Fitting a helical minibinder to a Streptomyces polyketide cyclase

A tryptophan sits on a loop of the target, a polyketide cyclase from Streptomyces sp. IMTB 2501, next to a helix that mixes hydrophobic and charged side chains. A 68-residue minibinder is modelled against this site. All structures here are predictions, and every effect is computed from their binding interfaces rather than measured.

Target sequence, possibly one domain of the protein: MNQTTDEKKPLFQVRGELHIDATPMEIYSVISDLSRTSEWSRECKRIEWVSGEPATVGAVFRSENFRKDEVVAWAPVPRGTWMTRSEVVAADPGRTFAWQMYNSDGVREDSVWTYDITADGGGSTLVHRFRMNRPTKGILRIVSGLDEAERQSFYADWAVKLEGDILATLGRIKAVVEKK

Starting binder: MTNEQASRLVAVFLRWLRRLRRRHGGNTPEFVAEARAAFRAFMDNEDVVMTDAQKAEARRQFEEFLAE

This is the structural model for those sequences.
Amino acid sequence: MNQTTDEKKPLFQVRGELHIDATPMEIYSVISDLSRTSEWSRECKRIEWVSGEPATVGAVFRSENFRKDEVVAWAPVPRGTWMTRSEVVAADPGRTFAWQMYNSDGVREDSVWTYDITADGGGSTLVHRFRMNRPTKGILRIVSGLDEAERQSFYADWAVKLEGDILATLGRIKAVVEKK
Amino acid sequence: MTNEQASRLVAVFLRWLRRLRRRHGGNTPEFVAEARAAFRAFMDNEDVVMTDAQKAEARRQFEEFLAE
């Protein structure tokens, strides 16, 4: 077991949260059923489990995504259709579901998406967050020609944009979960 | 949304367009076409709920940006 004297601070992290009038397990069953992702993601068209038991740690899934040409590429993703691959790294029913992305070379990136769920009186708080410890290939393409001040401004701007996207996604998840 | 939230989002959007303009080498016809399409998508985005006054201000700032 390796011990470190430092906890590395992520290069970039963003989160959003929202109250949902449902139990933690009700929320978990929805957000961990990745085949339903297109109900709340504007860009994800389809998810396919590639290996491992669906929604368990170590399971790998592939996402088909689409972004219209007219949308500004505020994040390092291409317009049109693109495919991503990810591995589940946490699957704790009613509490946490998380996945880590692979790059286009099939190498695991240091980028993790997480859902956290906590009971909060009469319902639950759902957190959705993203952490990146090193720039992805897409981020490197964007920032490689920027000086330090411009890079800092880019990350600040991306955080504003991604926070908005996270909150909007959470709102759609709330609508799906609370539908009777 | 609040006027502060709307202003912040518009500022971020225009800063990203400014970076794109630099990659194109200026207000080329290709850049202007892309910028106008991106602005329409920004304004039509159901997740960005702005009042009519906020939309009018965003449009004014966008046209100012293109005129730079």

The tryptophan is target Trp74. At the start, Val12, Phe13 and Trp16 from the binder's first helix and Phe42 from its second gather around it. Each mutant is made from and compared with the parent, the best design so far.

R22K, in the first helix, leaves predicted affinity about where it was. Neither arginine nor lysine keeps a lasting contact with the target, and the positive charge is preserved, so little changes at the interface. The starting design remains the parent.

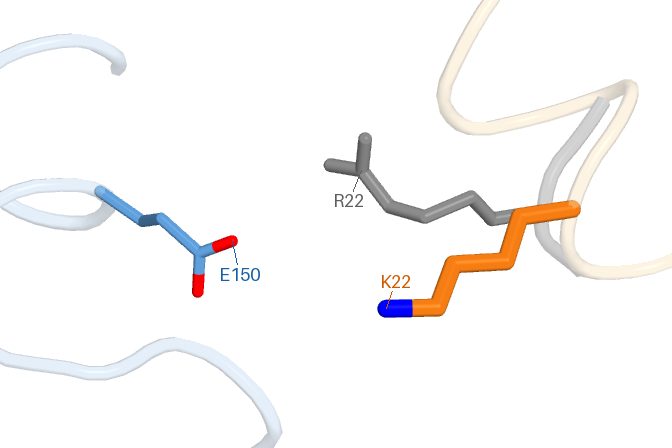
R22K near target Glu150, with the old side chain in gray, the new one in orange and target residues in blue. Here and below, any dashes link polar atoms that lie close in one sampled model; a bond that most other predictions lack is treated as absent in the text.

F13T with F42R is disfavored by the calculation. Binder Phe13 lies against target Val72 and Trp74, and binder Phe42 also meets Trp74, whereas the mutant cannot be placed reliably on the target. Trading two rings for a small polar group and a charge probably strips the tryptophan of hydrophobic cover, though the edits cannot be judged separately.

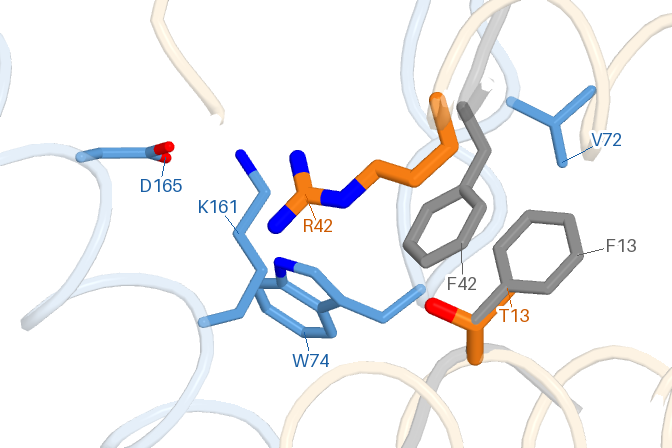
F13T and F42R with target Val72, Trp74, Lys161 and Asp165.

F42H gives a poorer predicted binder. Binder Phe42's contact with target Trp74 gives way to an uncertain binding arrangement. Histidine is also aromatic, but smaller and more polar, so this single edit suggests that the position needs hydrophobic surface as well as a flat shape.

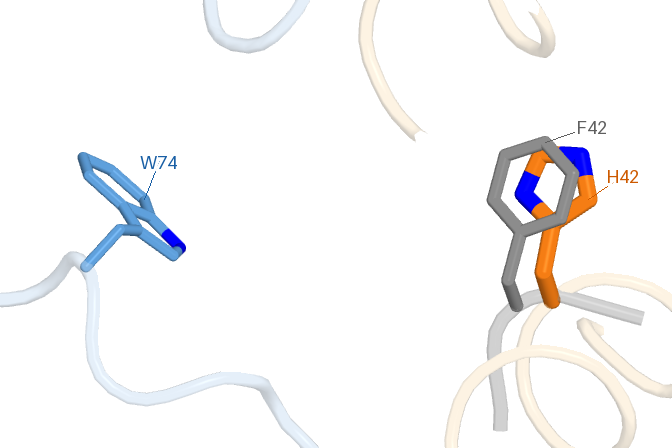
F42H beside target Trp74.

With L9M and V12F, both in the first helix, predicted affinity is lower. Binder Leu9 only grazes target Trp74 and Val160, while Val12 nestles among Trp74, Asp157 and Val160. The mutant has no dependable placement. Phenylalanine may be too large for the valine's space, but the methionine could also contribute.

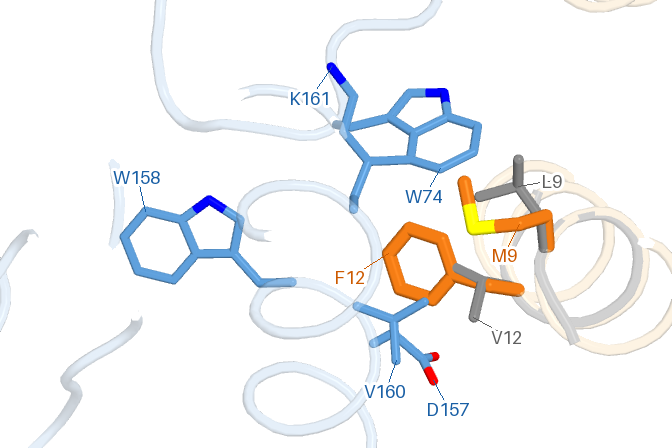
V12F and L9M, laid onto the parent's pose, with target Trp74, Asp157, Trp158, Val160 and Lys161.

R19Y is predicted to be damaging. Binder Arg19 rests on target Phe154 and forms a salt bridge with Asp157. Tyrosine could offer a hydrophobic face but cannot supply the charge, which may be why the model no longer settles on how the binder sits.

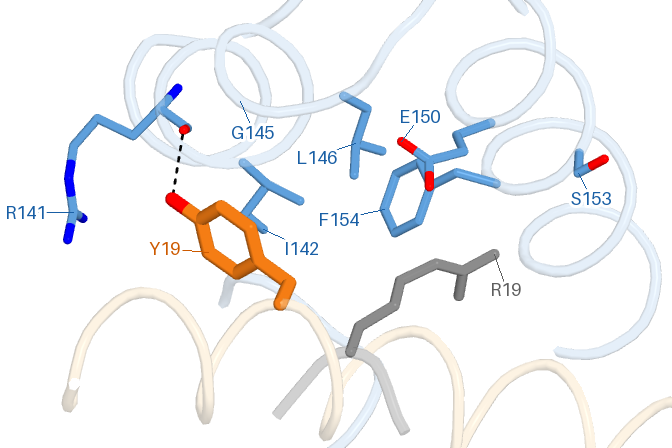
R19Y with target Leu146, Glu150, Ser153 and Phe154.

The calculation disfavors L17P with F42L, and the first parent stays. Binder Leu17 just brushes target Val72, Phe42 meets Trp74, and the mutant's position is unresolved. Proline lacks the backbone NH that a helix needs and may distort the first helix, so this pair says little about leucine at position 42.

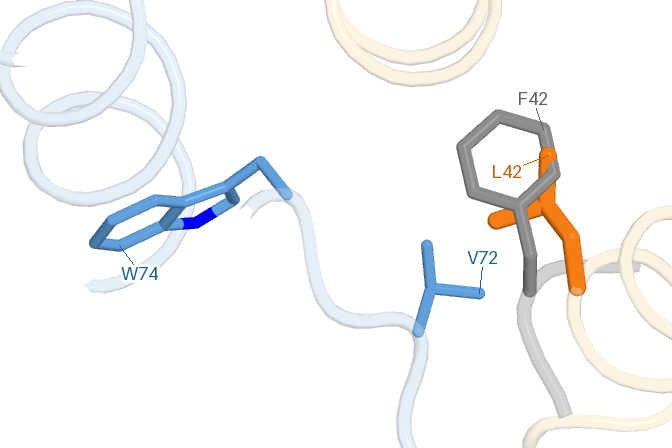
F42L with target Val72 and Trp74.

V12H lowers predicted affinity. The valine's snug contacts with target Trp74, Asp157 and Val160 are replaced by no trustworthy arrangement. Both rings tried at binder position 12 appear in poorer predicted binders, which suggests a space suited to a compact side chain.

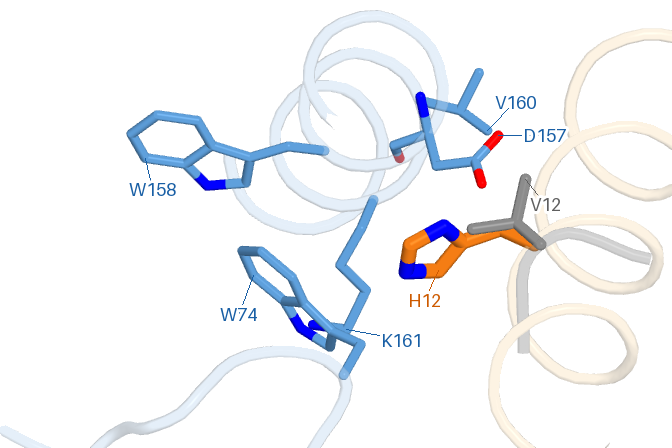
V12H among target Trp74, Asp157, Trp158, Val160 and Lys161.

Q5F with W16F makes a far better predicted binder. Binder Gln5 has no stable partner, but Phe5 lies along the target helix on Val160, Glu163, Gly164 and Leu167. Glycine has no side chain, so Gly164 plausibly leaves room for a ring. Binder Phe16 keeps the old tryptophan's contacts with target Trp74 and Phe154, gives up Ala73, and adds Asp157 and Trp158. Binder Met1 also reaches target Gly164. Either edit or both may supply the gain, and both are carried into the new parent.

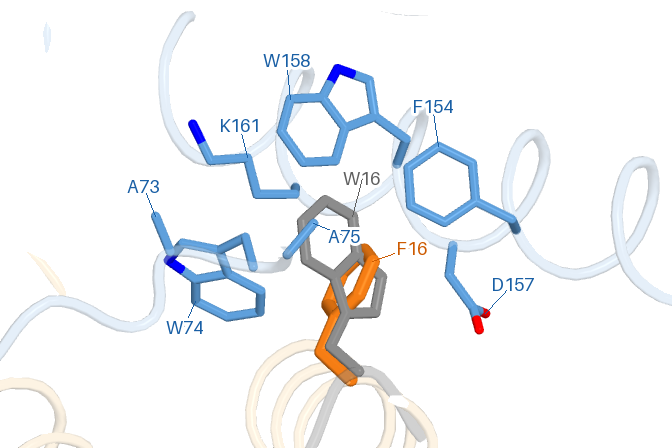
W16F with target Ala73, Trp74, Phe154, Asp157 and Trp158.

F16K with D47E is strongly disfavored by the calculation. Binder Lys16 holds none of the phenylalanine's contacts. Glu47, in the second helix, loses the aspartate's salt bridges to target Arg42 and Arg172 and its contact with Ala168. The binder shifts, and its Met1, Phe13 and Arg19 leave target Gly164, Trp74 and Phe154, respectively. A charge among aromatic rings is a likely cost, although the longer acid may share the blame.

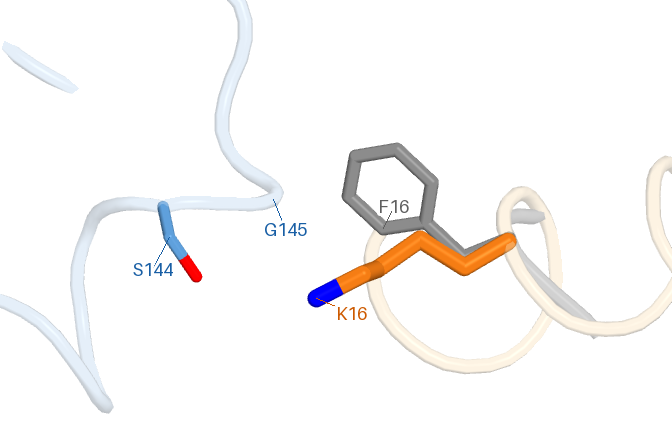
F16K near target Ser144 and Gly145, with the old binder laid onto the new pose.

For A38H, in the second helix, predicted affinity is much lower. Binder Ala38 touches target Val72, while histidine lies against Glu70 and hydrogen-bonds to its backbone. Binder Glu46 and Asp47 also gain contacts with target Arg42. However, binder Phe16 picks up target Val72 and loses Phe154, Asp157 and Trp158. The larger side chain apparently disturbs packing that is worth more than the added contacts.

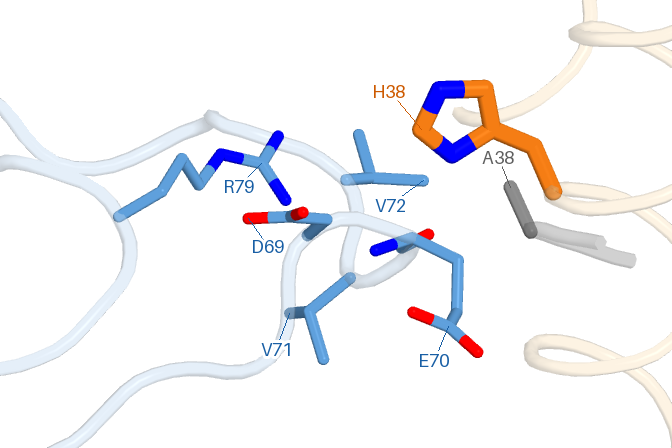
A38H with target Asp69, Glu70, Val71, Val72 and Arg79.

F13W with R19Y yields a much poorer predicted binder, so the parent is kept. Binder Trp13 fails to maintain the phenylalanine's contact with target Trp74. Tyr19 touches target Leu146 and Phe154 but forfeits the arginine's hydrogen bonds to Ser153 and salt bridge to Asp157. New contacts from binder Arg22 to target Glu150 and binder Asp47 to target Arg42 do not appear to compensate. The result agrees with R19Y alone, leaving the cost of F13W unknown.

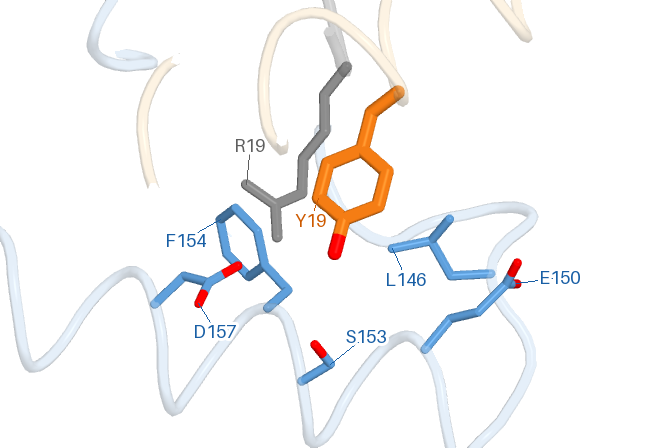
R19Y with target Leu146, Glu150, Ser153, Phe154 and Asp157.

E46Y, in the second helix, is predicted to be advantageous. In this parent, binder Glu46 has no persistent contact. Tyrosine lies against target Trp74, Gly164 and Ala168 and hydrogen-bonds to Asp165, an acid that would tend to repel glutamate. The binder shifts, its Met1 moving from target Gly164 to Leu167 and its Asp44 gaining a salt bridge and backbone hydrogen bond with target Arg42. Binder Arg19 loses target Phe154 and Asp157, so those contacts seem dispensable in this arrangement. The mutant becomes the parent.

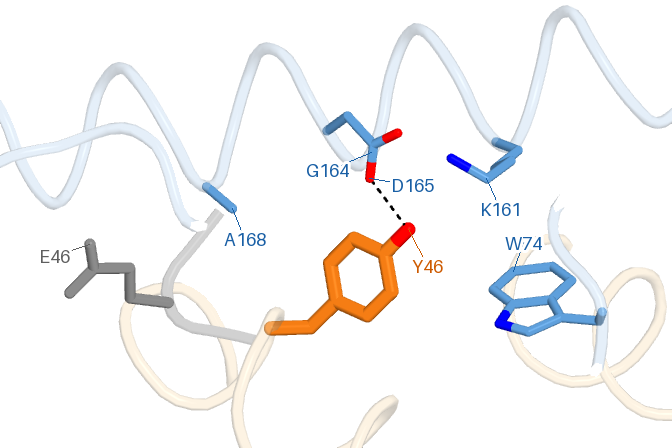
E46Y with target Trp74, Lys161, Gly164, Asp165 and Ala168, with the old binder laid onto the new pose.

Y46M is predicted to be tolerated, with no clear change. Methionine retains only the contact with target Gly164, which binder Leu9 now touches too. The tyrosine's ring and hydrogen bond therefore seem optional, and the advantage over glutamate may come from an uncharged, largely hydrophobic side chain. The parent keeps Tyr46.

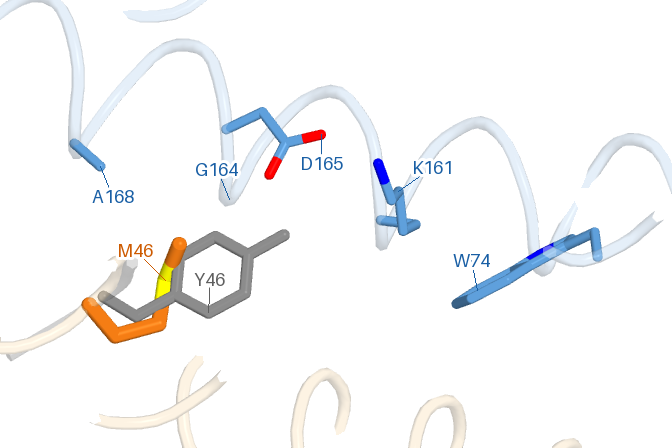
Y46M with target Trp74, Lys161, Gly164, Asp165 and Ala168.

L9I with V48Q is a poorer predicted binder. Binder Ile9 keeps target Val160 and adds Trp74. On the loop after the second helix, Val48 covers target Ala168, Gly171 and Arg172, but glutamine touches only Gly171. Binder Asn45 and Tyr46 also lose their hydrogen bonds to target Asp165. The contacts point toward the polar glutamine as the cost, though neither edit is tested alone.

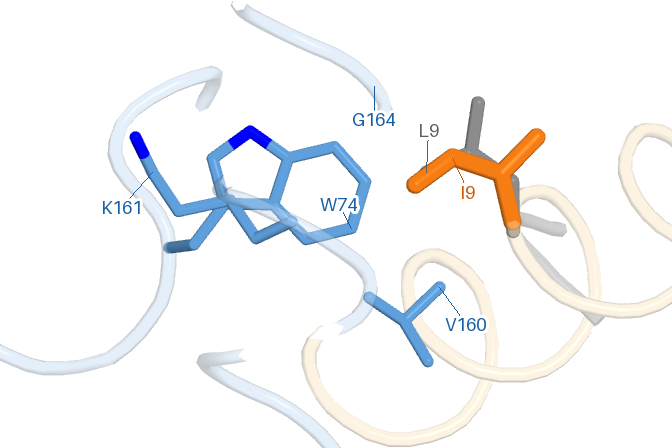
L9I with target Trp74, Val160, Lys161 and Gly164.

D44Y, in the second helix, makes little difference to predicted affinity. Binder Asp44's salt bridge and backbone hydrogen bond with target Arg42 are exchanged for a tyrosine that lies against the same arginine and hydrogen-bonds to it. The two interactions appear comparable, and the parent is unchanged.

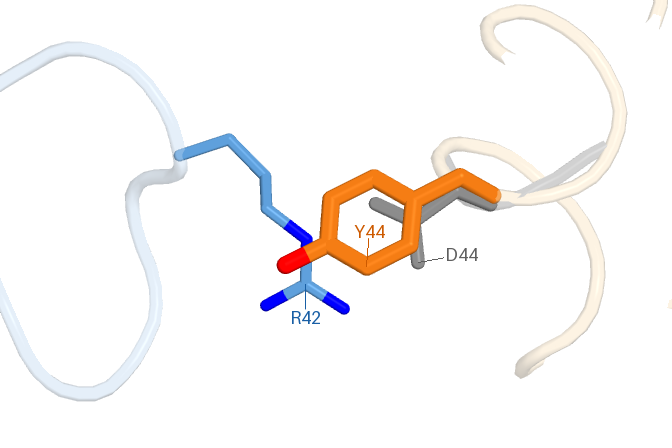
D44Y beside target Arg42.

The best design overall carries Q5F, W16F and E46Y. It is a far better predicted binder than the start, and its interface is modelled with confidence.

Final binder: MTNEFASRLVAVFLRFLRRLRRRHGGNTPEFVAEARAAFRAFMDNYDVVMTDAQKAEARRQFEEFLAE

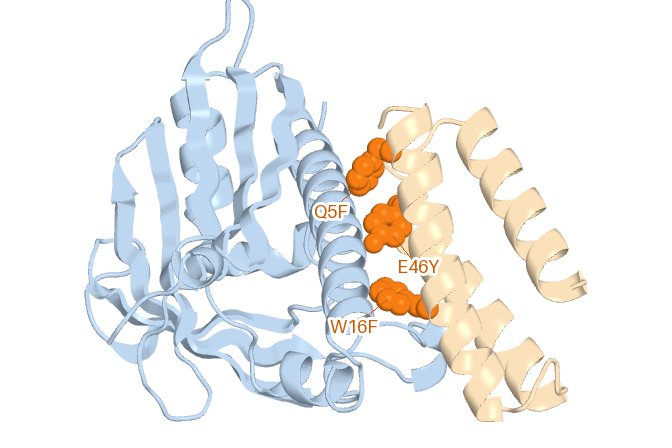
The final complex, with the target in pale blue, the binder in pale orange and side chains that differ from the start as orange spheres.

The predictions favor a hydrophobic collar around target Trp74, with a compact valine at binder position 12 and phenylalanines at 13, 16 and 42. They also favor covering the target helix from Val160 to Ala168. Binder Phe5 does this near target Gly164, though its benefit is seen only together with Phe16, and either tyrosine or methionine serves at binder position 46. Binder Val48 and Val49 extend the nonpolar cover.

Around the edge, the modelled design pairs binder Arg15 with target Asp157, and binder Asn45 with target Asp165 and Arg172. Target Arg42 accepts either aspartate or tyrosine at binder position 44. The calculations argue against polar or charged replacements in the collar, rings at binder position 12, histidine at 38 and tyrosine at 19, and less directly against proline within the first helix and glutamine at 48. Above all, they favor new contacts that leave the aromatic packing around target Trp74 and Phe154 in place.